Reading a Binder Against an HMA Domain Protein, One Replacement at a Time

A histidine flanked by two cysteines is the most distinctive feature of this site. The target is an HMA domain-containing protein, and in such domains this short cysteine-bearing stretch is the classic metal-binding motif. The binder is a 94-residue helical minibinder. Everything below, structures and outcomes alike, is computed rather than measured: binding is judged from a model's own confidence in the interface, and no experiment stands behind it.

Target sequence: MSTSTFTVSGMTCGHCVSSVREEVEGIPGVTSVEVDLPTGKLTVTADTPVDSEAVSKAVAEAGYSVTAS
Starting binder sequence: SAMRRLIMKILRQIRRDIREARGMSERRRRREARLLVAHILHRVAFAIKRRPDEADALREMYDRLKDFAEEAADMDVEDFLREMMDILEEFANR

This is the structural model for those sequences.
């Protein structure tokens, strides 16, 4: 079990959060996804460490961007 | 196609919003619908940049959705959202 944290830019409402969660949940091996709208923090829990590129692609599918941290 | 996959995801969002709105006041339903439309247009605009091979079709869809949202400001929220779905389905079938 692995937990990774990302910062997502551009989210402004619950619909944004829902899209990001849904796309990231679709990554194989992901077991839970937490999104904090005020901070833009995305926390991904998975069976094995998630590929950061896969997370970036999923976030982009939702219409947003992962910022380097 | 990438455009068709995007449309199906947006349709799922709209269906969820319709379902959740049935428990809301009219004022709240309108606010949530306005936020959802803004999110949808943003998502399509983002796709235009990422998908140059589908950009013309995505831009046409963007304009149709935006124009409808402006025309239909006083429409019943559920009827508005279902018409948005009809527009999206039209593009998914191209």
């Amino acid at each position: 079990m692995s937990t990774s944290t990302f910062t997502v830019s551009g989210m402004t409402c619950g619909h944004c959060v829902s899209s990001v969660r849904e796309e990231v949940e679709g990554i194989p091996g992901v077991t839970s996804v937490e999104v904090d709208l005020p901070t833009g923090k995305l926390t991904v829990t998975a069976d094995t460490p998630v590929d950061s590129e896969a997370v970036s692609k999923a976030v982009a599918e939702a219409g947003y961007s992962v910022t380097a941290s | 196609s990438a455009m068709r996959r995007l449309i199906m995801k947006i349709l799922r969002q709209i269906r969820r919003d319709i379902r959740e709105a049935r428990g809301m006041s009219e004022r709240r339903r309108r606010r949530e619908a306005r936020l959802l439309v803004a999110h949808i247009l943003h998502r399509v605009a983002f796709a235009i940049k990422r998908r140059p091979d589908e950009a013309d079709a995505l831009r046409e869809m963007y304009d149709r959705l935006k124009d409808f949202a402006e025309e239909a400001a006083d429409m019943d929220v559920e009827d508005f959202l279902r018409e948005m779905m009809d527009i999206l389905e039209e593009f998914a079938n191209r």

The histidine is the target's H15, with C13 and C16 on either side. Nearby lie an acidic group (E22, E23 and E61) and a small, tight surface formed by A60, G63 and Y64. The binder meets all of this with its first two helices and the loop after them. Each step below tests replacements on the incumbent, the best design so far.

1. Computationally, the binder carrying L to I at position 35 binds far less favorably than the incumbent. L35 sits on helix 2 and packs against the target's C13. With I35 the model no longer settles on a pose it trusts, so no new contacts can be read. The two side chains are equally greasy and equal in size but branch differently, so shape is the likelier issue. L35 stays.

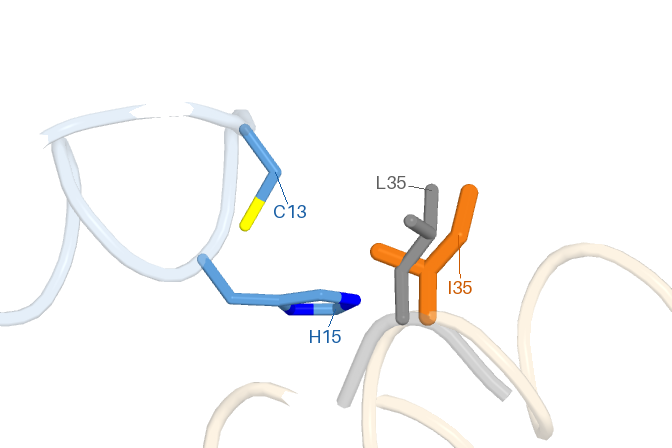
L to I at position 35, with the old side chain in gray, the new one in orange, and the target's C13 and H15 in blue. Only one of the repeated predictions is pictured each time, with dashes for its possible hydrogen bonds; the discussion ignores those that don't recur across predictions.

2. Curator note: with Q to G at position 13 in place, the binder plausibly binds the target about the same. Q13, on helix 1, hydrogen-bonds to the target's S19. Glycine has no side chain to do this, and no lasting contact replaces it. The inference is that this one bond adds little to predicted binding here. The incumbent keeps Q13.

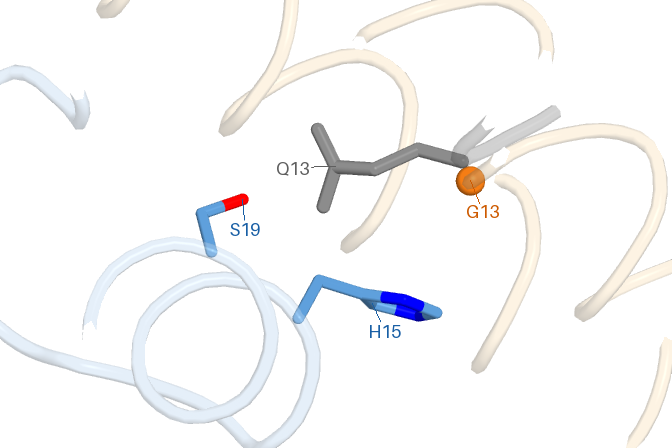
Q to G at position 13, shown with the target's H15 and S19.

3. Here's my read on F to Y at position 46: probably no real difference in affinity. F46, on helix 2, packs against the target's A60, G63 and Y64. Y46 still packs on A60 and G63 but loses Y64. Tyrosine is phenylalanine plus a hydroxyl, so a similar prediction is unsurprising. The replacement is not carried forward.

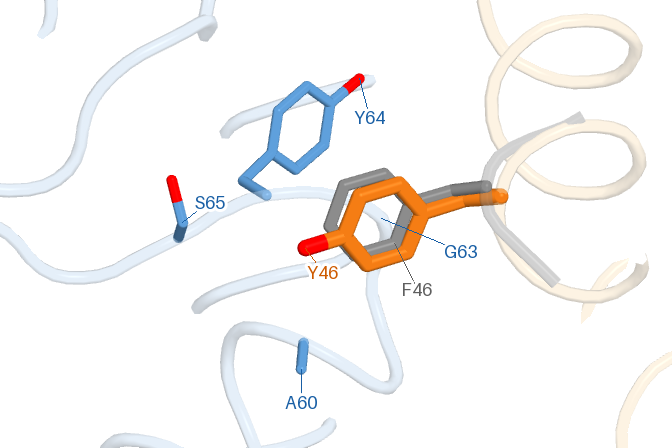
F to Y at position 46, shown with the target's A60, G63, Y64 and S65.

4. Per the model, binding after L to G at position 36, relative to the incumbent, moves downward. L36 is on helix 2, next to L35, and packs against the target's H15. G36 hardly reaches that histidine. The probable reason is simple: the greasy side chain that covered H15 is gone. L36 stays.

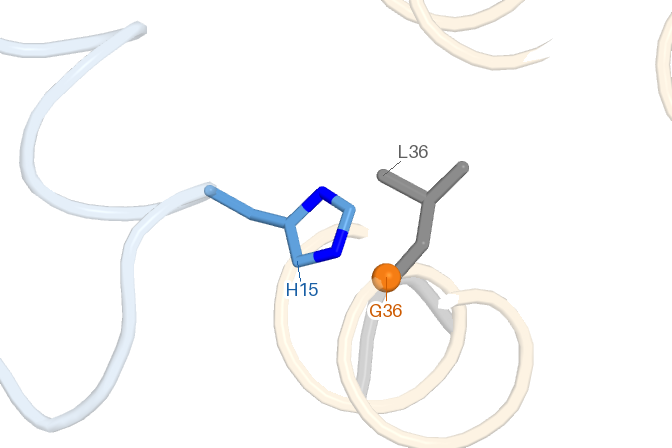
L to G at position 36, shown with the target's H15.

5. Here's what L to Y at position 36 does to this binder: it lowers predicted affinity, and by a wide margin. The same leucine on H15 is now exchanged for something larger rather than smaller. The model finds no placement it is sure of, so Y36 has no contacts to interpret. Tyrosine's extra bulk, or its polar hydroxyl, may not suit the space beside H15. L36 remains in the incumbent.

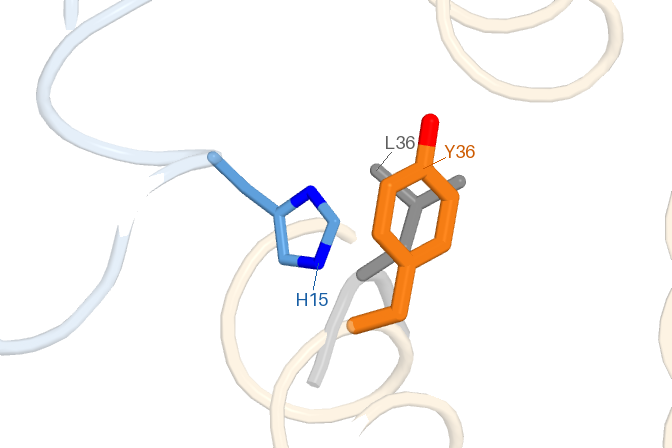
L to Y at position 36, shown with the target's H15.

6. Computationally, the binder carrying R to D at position 50 binds less favorably than the incumbent. R50, near the end of helix 2, packs on the target's A60, with the acidic E61 next door. D50 keeps no lasting contact. Besides being shorter, aspartate puts a negative charge near a negative residue, which probably hurts. R50 stays.

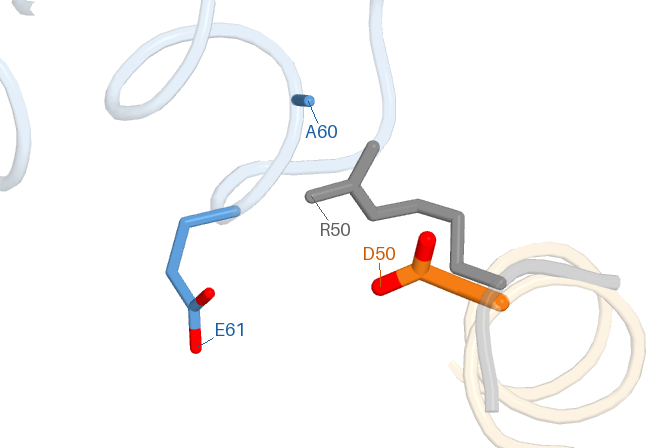
R to D at position 50, shown with the target's A60 and E61.

7. Curator note: with K to R at position 9, Q to M at position 13 and R to Q at position 50 all in place, the binder plausibly binds the target much worse. In the incumbent, K9 on helix 1 packs on E23 and forms salt bridges with E23 and E61, Q13 hydrogen-bonds to S19, and R50 packs on A60. The combined design yields no reliable pose, so none of the three new side chains can be followed. K to R preserves the positive charge, while R to Q removes one, but the step cannot say which replacement matters. All three are dropped.

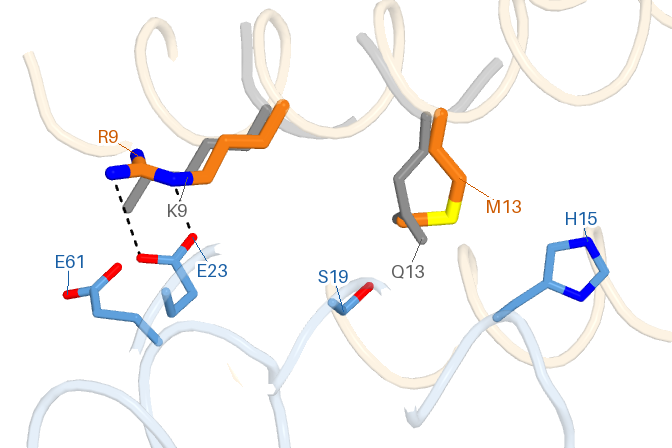
K to R at position 9 and Q to M at position 13, shown with the target's H15, S19, E23 and E61.

8. Here's my read on D to F at position 17: probably a gain in affinity. D17, on helix 1, only grazes the target's H15. F17 packs against it properly. A likely reason is that a large aromatic side chain offers the histidine ring far more surface than a small charged one. F17 is carried forward, and the design containing it becomes the incumbent.

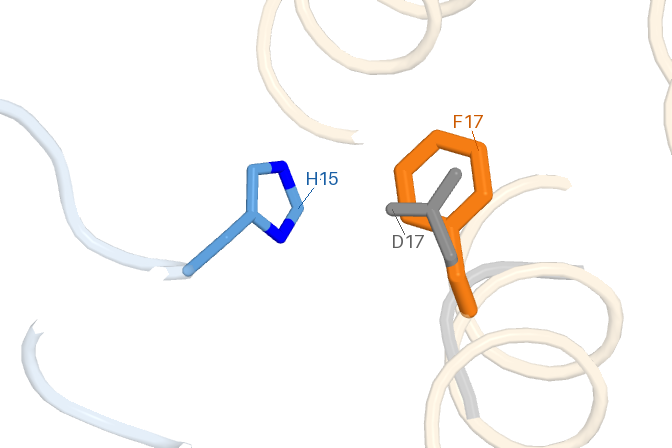
D to F at position 17, shown with the target's H15.

9. Per the model, binding after F to M at position 46, relative to the incumbent, moves upward. F46 packs on the target's A60, G63 and Y64, whereas M46 is recorded touching only G63. The contact list gets shorter as the prediction improves, so the contacts do not explain this result. M46 joins F17 in the new incumbent.

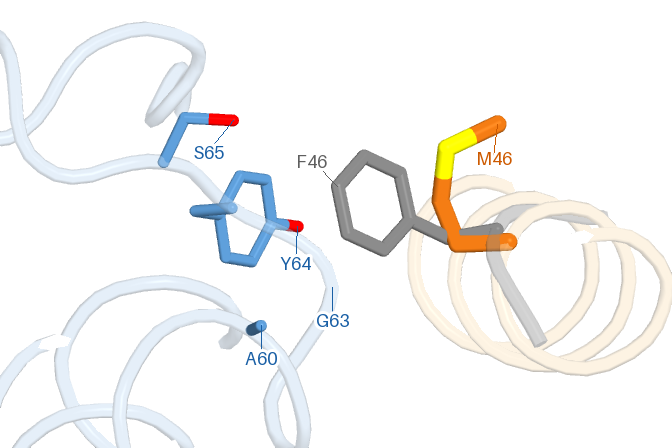
F to M at position 46, shown with the target's A60, G63, Y64 and S65.

10. Here's what L to R at position 11, R to Y at position 51 and M to L at position 85 do together to this binder: they raise its predicted affinity. Only position 51, in the loop after helix 2, meets the target. There R51's salt bridge with E61 gives way to a hydrogen bond and packing from Y51, so tyrosine holds the same glutamate without a charge. Positions 11 (helix 1) and 85 (helix 4) have no lasting target contact before or after. Credit cannot be divided among the three, and all are carried forward into the new incumbent.

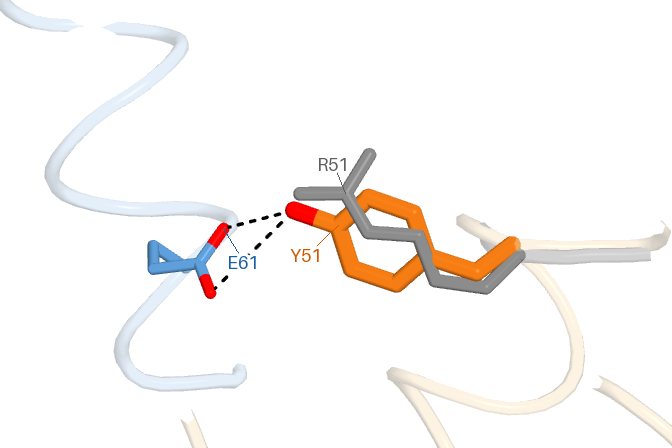
R to Y at position 51, shown with the target's E61.

11. Computationally, the binder carrying Q to Y at position 13 binds less favorably than the incumbent. Q13's side chain now hydrogen-bonds to the backbone of H15 as well as to S19. Y13 hydrogen-bonds to H15 and packs on H15 and S18, but loses S19; the binder's H39 also gains a bond to the H15 backbone. More packing, then, does not bring a better prediction. Since glycine was tolerated here in the earlier background, tyrosine's bulk is a likelier culprit than the lost S19 bond. Q13 stays.

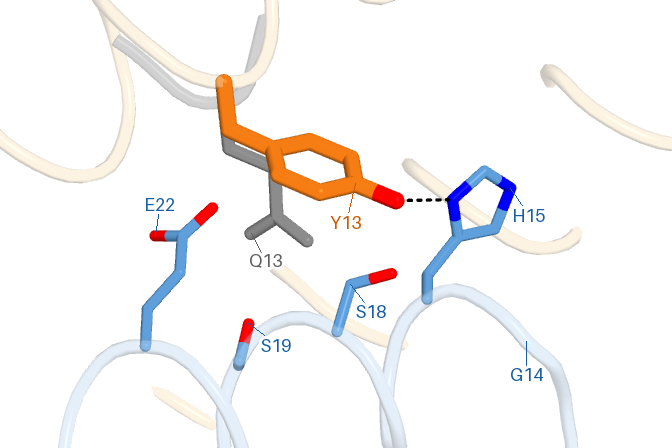
Q to Y at position 13, shown with the target's G14, H15, S18, S19 and E22.

12. Curator note: with R to E at position 31, A to S at position 47 and D to R at position 67 in place, the binder plausibly binds the target about the same. Positions 31 and 47 are on helix 2 and position 67 is on helix 3. None has a lasting target contact before or after, even though two of the replacements reverse a charge. Distance from the target probably explains the indifference. None is carried forward.

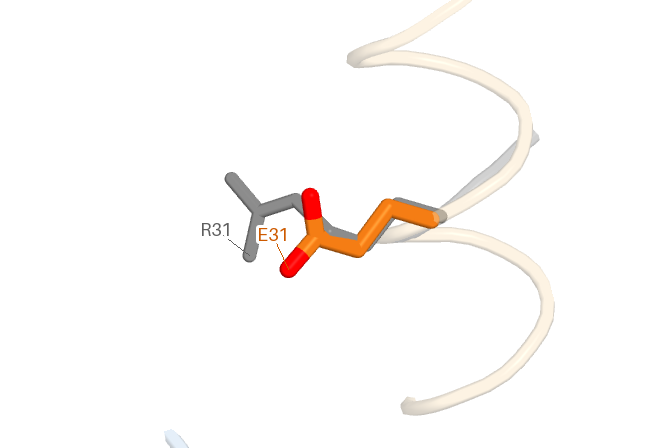
R to E at position 31, with no target residue close enough to be drawn.

13. Here's my read on Q to S at position 13, H to R at position 42 and Y to H at position 51: probably a large loss in affinity. S13 drops Q13's bonds to S19 and the H15 backbone, and H51 hardly touches E61, where Y51 had bonded and packed. R42, on helix 2, keeps H42's bond to the G63 backbone and its packing on G63 and Y64. Elsewhere R16 gains a salt bridge with E22, while H39 gains a bond to the H15 backbone but loses its packing on C16. The weakened hold on E61 may contribute, though the step isolates nothing. The incumbent is unchanged.

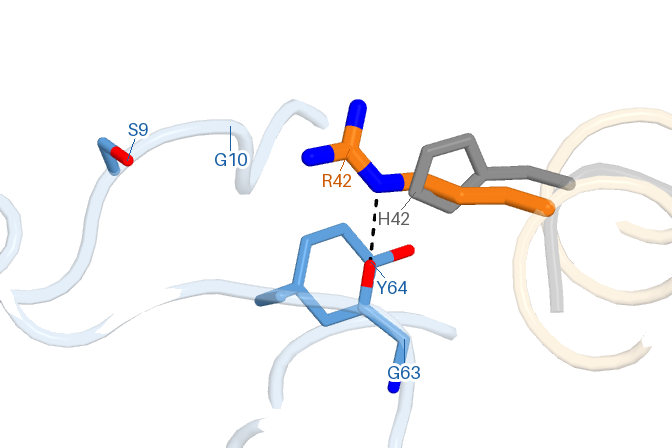
H to R at position 42, shown with the target's S9, G10, G63 and Y64.

14. Per the model, binding after R to G at position 12, L to W at position 35 and M to Y at position 46, relative to the incumbent, moves sharply downward. G12, on helix 1, gives up R12's salt bridge with E22, although R16 picks one up. W35 still packs on C13. Y46 packs on A60 as well as G63 and bonds to the Y64 backbone. On paper little is lost, so the contacts do not account for the size of the drop, nor show which replacement causes it. All three are set aside.

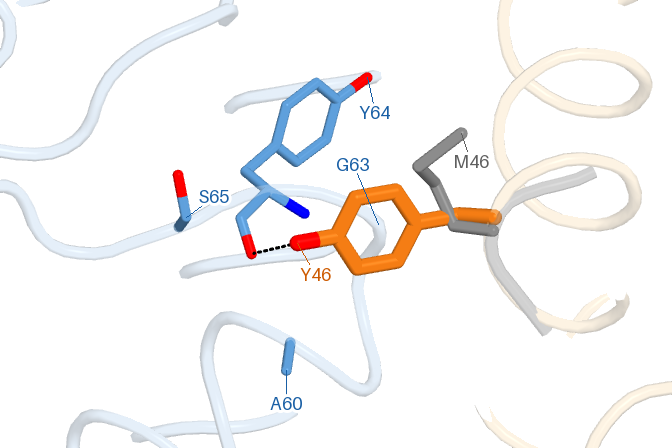
M to Y at position 46, shown with the target's A60, G63, Y64 and S65.

15. Here's what R to E at position 27, A to S at position 47 and D to R at position 67 do to this binder: they leave its predicted affinity about unchanged. Position 27 is on helix 2 and, like the other two, has no lasting contact with the target in either version. Here too, a reversed charge probably matters little so far from the interface. The incumbent keeps its original residues.

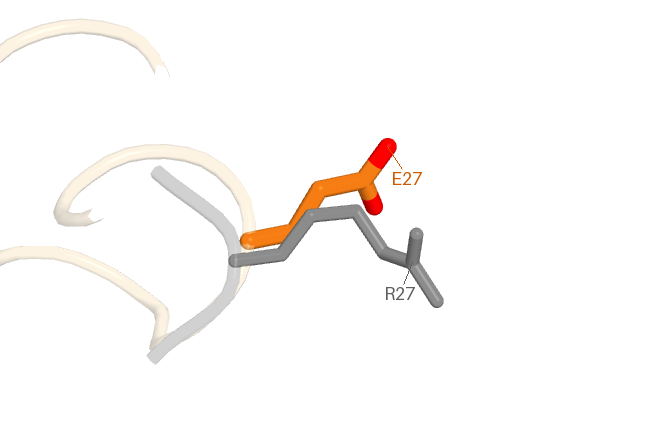
R to E at position 27, with no target residue close enough to be drawn.

16. Computationally, the binder carrying H to S at position 39 binds far less favorably than the incumbent. H39, on helix 2, packs on H15, C16 and Y64 and hydrogen-bonds to S19 and Y64. S39 only brushes H15, C16 and Y64, and both bonds disappear; nearby, H42 also stops packing on G63. Serine is polar but small, and is probably too short to fill the histidine's place. H39 stays.

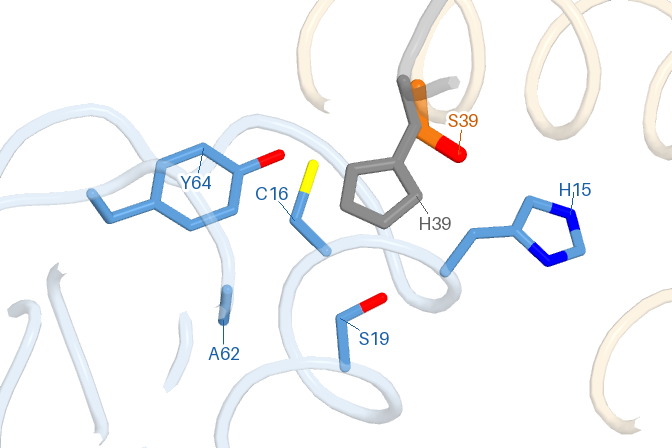
H to S at position 39, shown with the target's H15, C16, S19, A62 and Y64.

17. Curator note: with F to Y at position 17, E to D at position 32 and H to F at position 42 in place, the binder plausibly binds the target much worse. Y17 still packs on H15, and D32, on helix 2, keeps both hydrogen bonds to H15, one from its backbone and one from its side chain. F42 still packs on G63 and Y64 but cannot make H42's bond to the G63 backbone, having no polar group. That is the one clear loss, but the replacements came together, so blame stays open. None is kept.

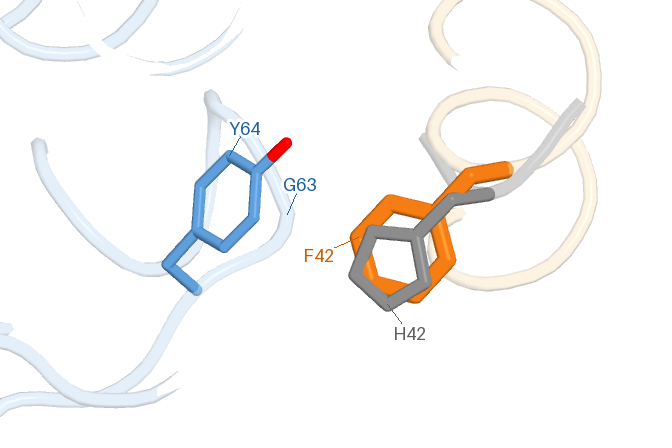
H to F at position 42, shown with the target's G63 and Y64.

18. Here's my read on A to H at position 72: probably no real difference in affinity. This helix 3 position has no lasting target contact as alanine or as histidine. A larger, more polar side chain probably changes little where there is no partner to meet. A72 stays.

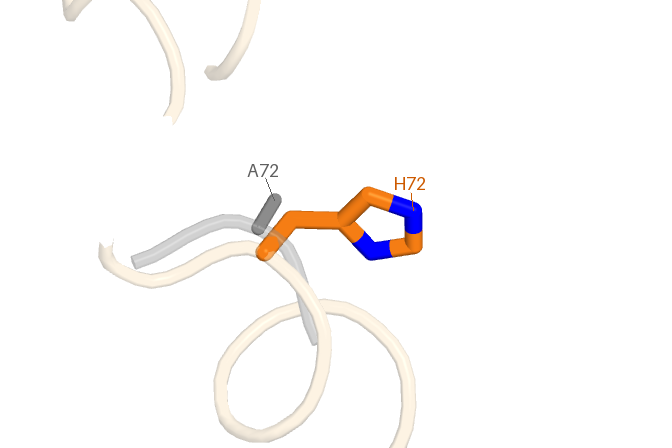
A to H at position 72, with no target residue close enough to be drawn.

The best design overall is therefore the incumbent from step 10, carrying F17, M46, R11, Y51 and L85. It is predicted to bind far better than the starting binder.

Final binder sequence: SAMRRLIMKIRRQIRRFIREARGMSERRRRREARLLVAHILHRVAMAIKRYPDEADALREMYDRLKDFAEEAADMDVEDFLREMLDILEEFANR

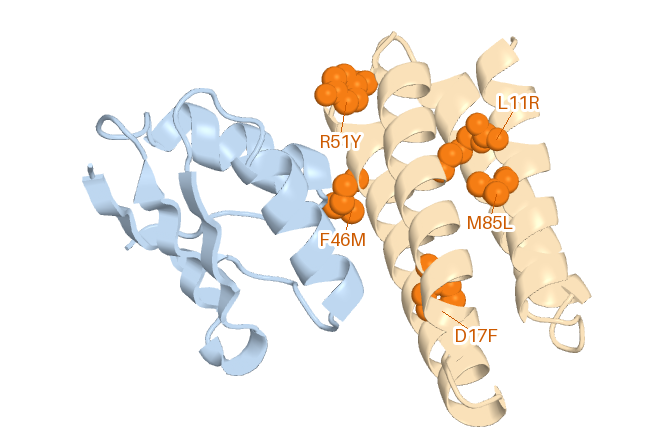
The whole final complex, with the target in pale blue, the binder in pale orange, and the side chains that differ from the start as orange spheres.

What does this target want from a binder? The predictions favor a snug, greasy and aromatic cover over H15 and its cysteines. Leucine is the best choice seen at positions 35 and 36: isoleucine at 35, and glycine or tyrosine at 36, all fare worse. Phenylalanine at 17 improves on aspartate by packing on H15. Histidine at 39, which both packs and hydrogen-bonds, should not be cut down to serine.

Beside G63, methionine at 46 is favored over phenylalanine, for reasons the contacts leave unclear. Histidine at 42 both packs and bonds there; arginine and phenylalanine appeared only in losing combinations, so neither is judged alone.

Around E22, E23 and E61, positive side chains make sense at 9, 12, 43 and 50, although only position 50 was tested singly, where aspartate did worse. Position 51 shows that tyrosine can also engage E61, within a combination that helped.

The main things to avoid are extra bulk at 13 and 36, negative charge at 50, and the assumption that more contacts mean a better prediction. Position 13 tolerated glycine in the starting design, so its hydrogen bonds look less critical than its neighbors' packing. Changes at 27, 31, 47, 67 and 72, away from the target, made little predicted difference. Whether any of these designs truly binds remains a question for experiment.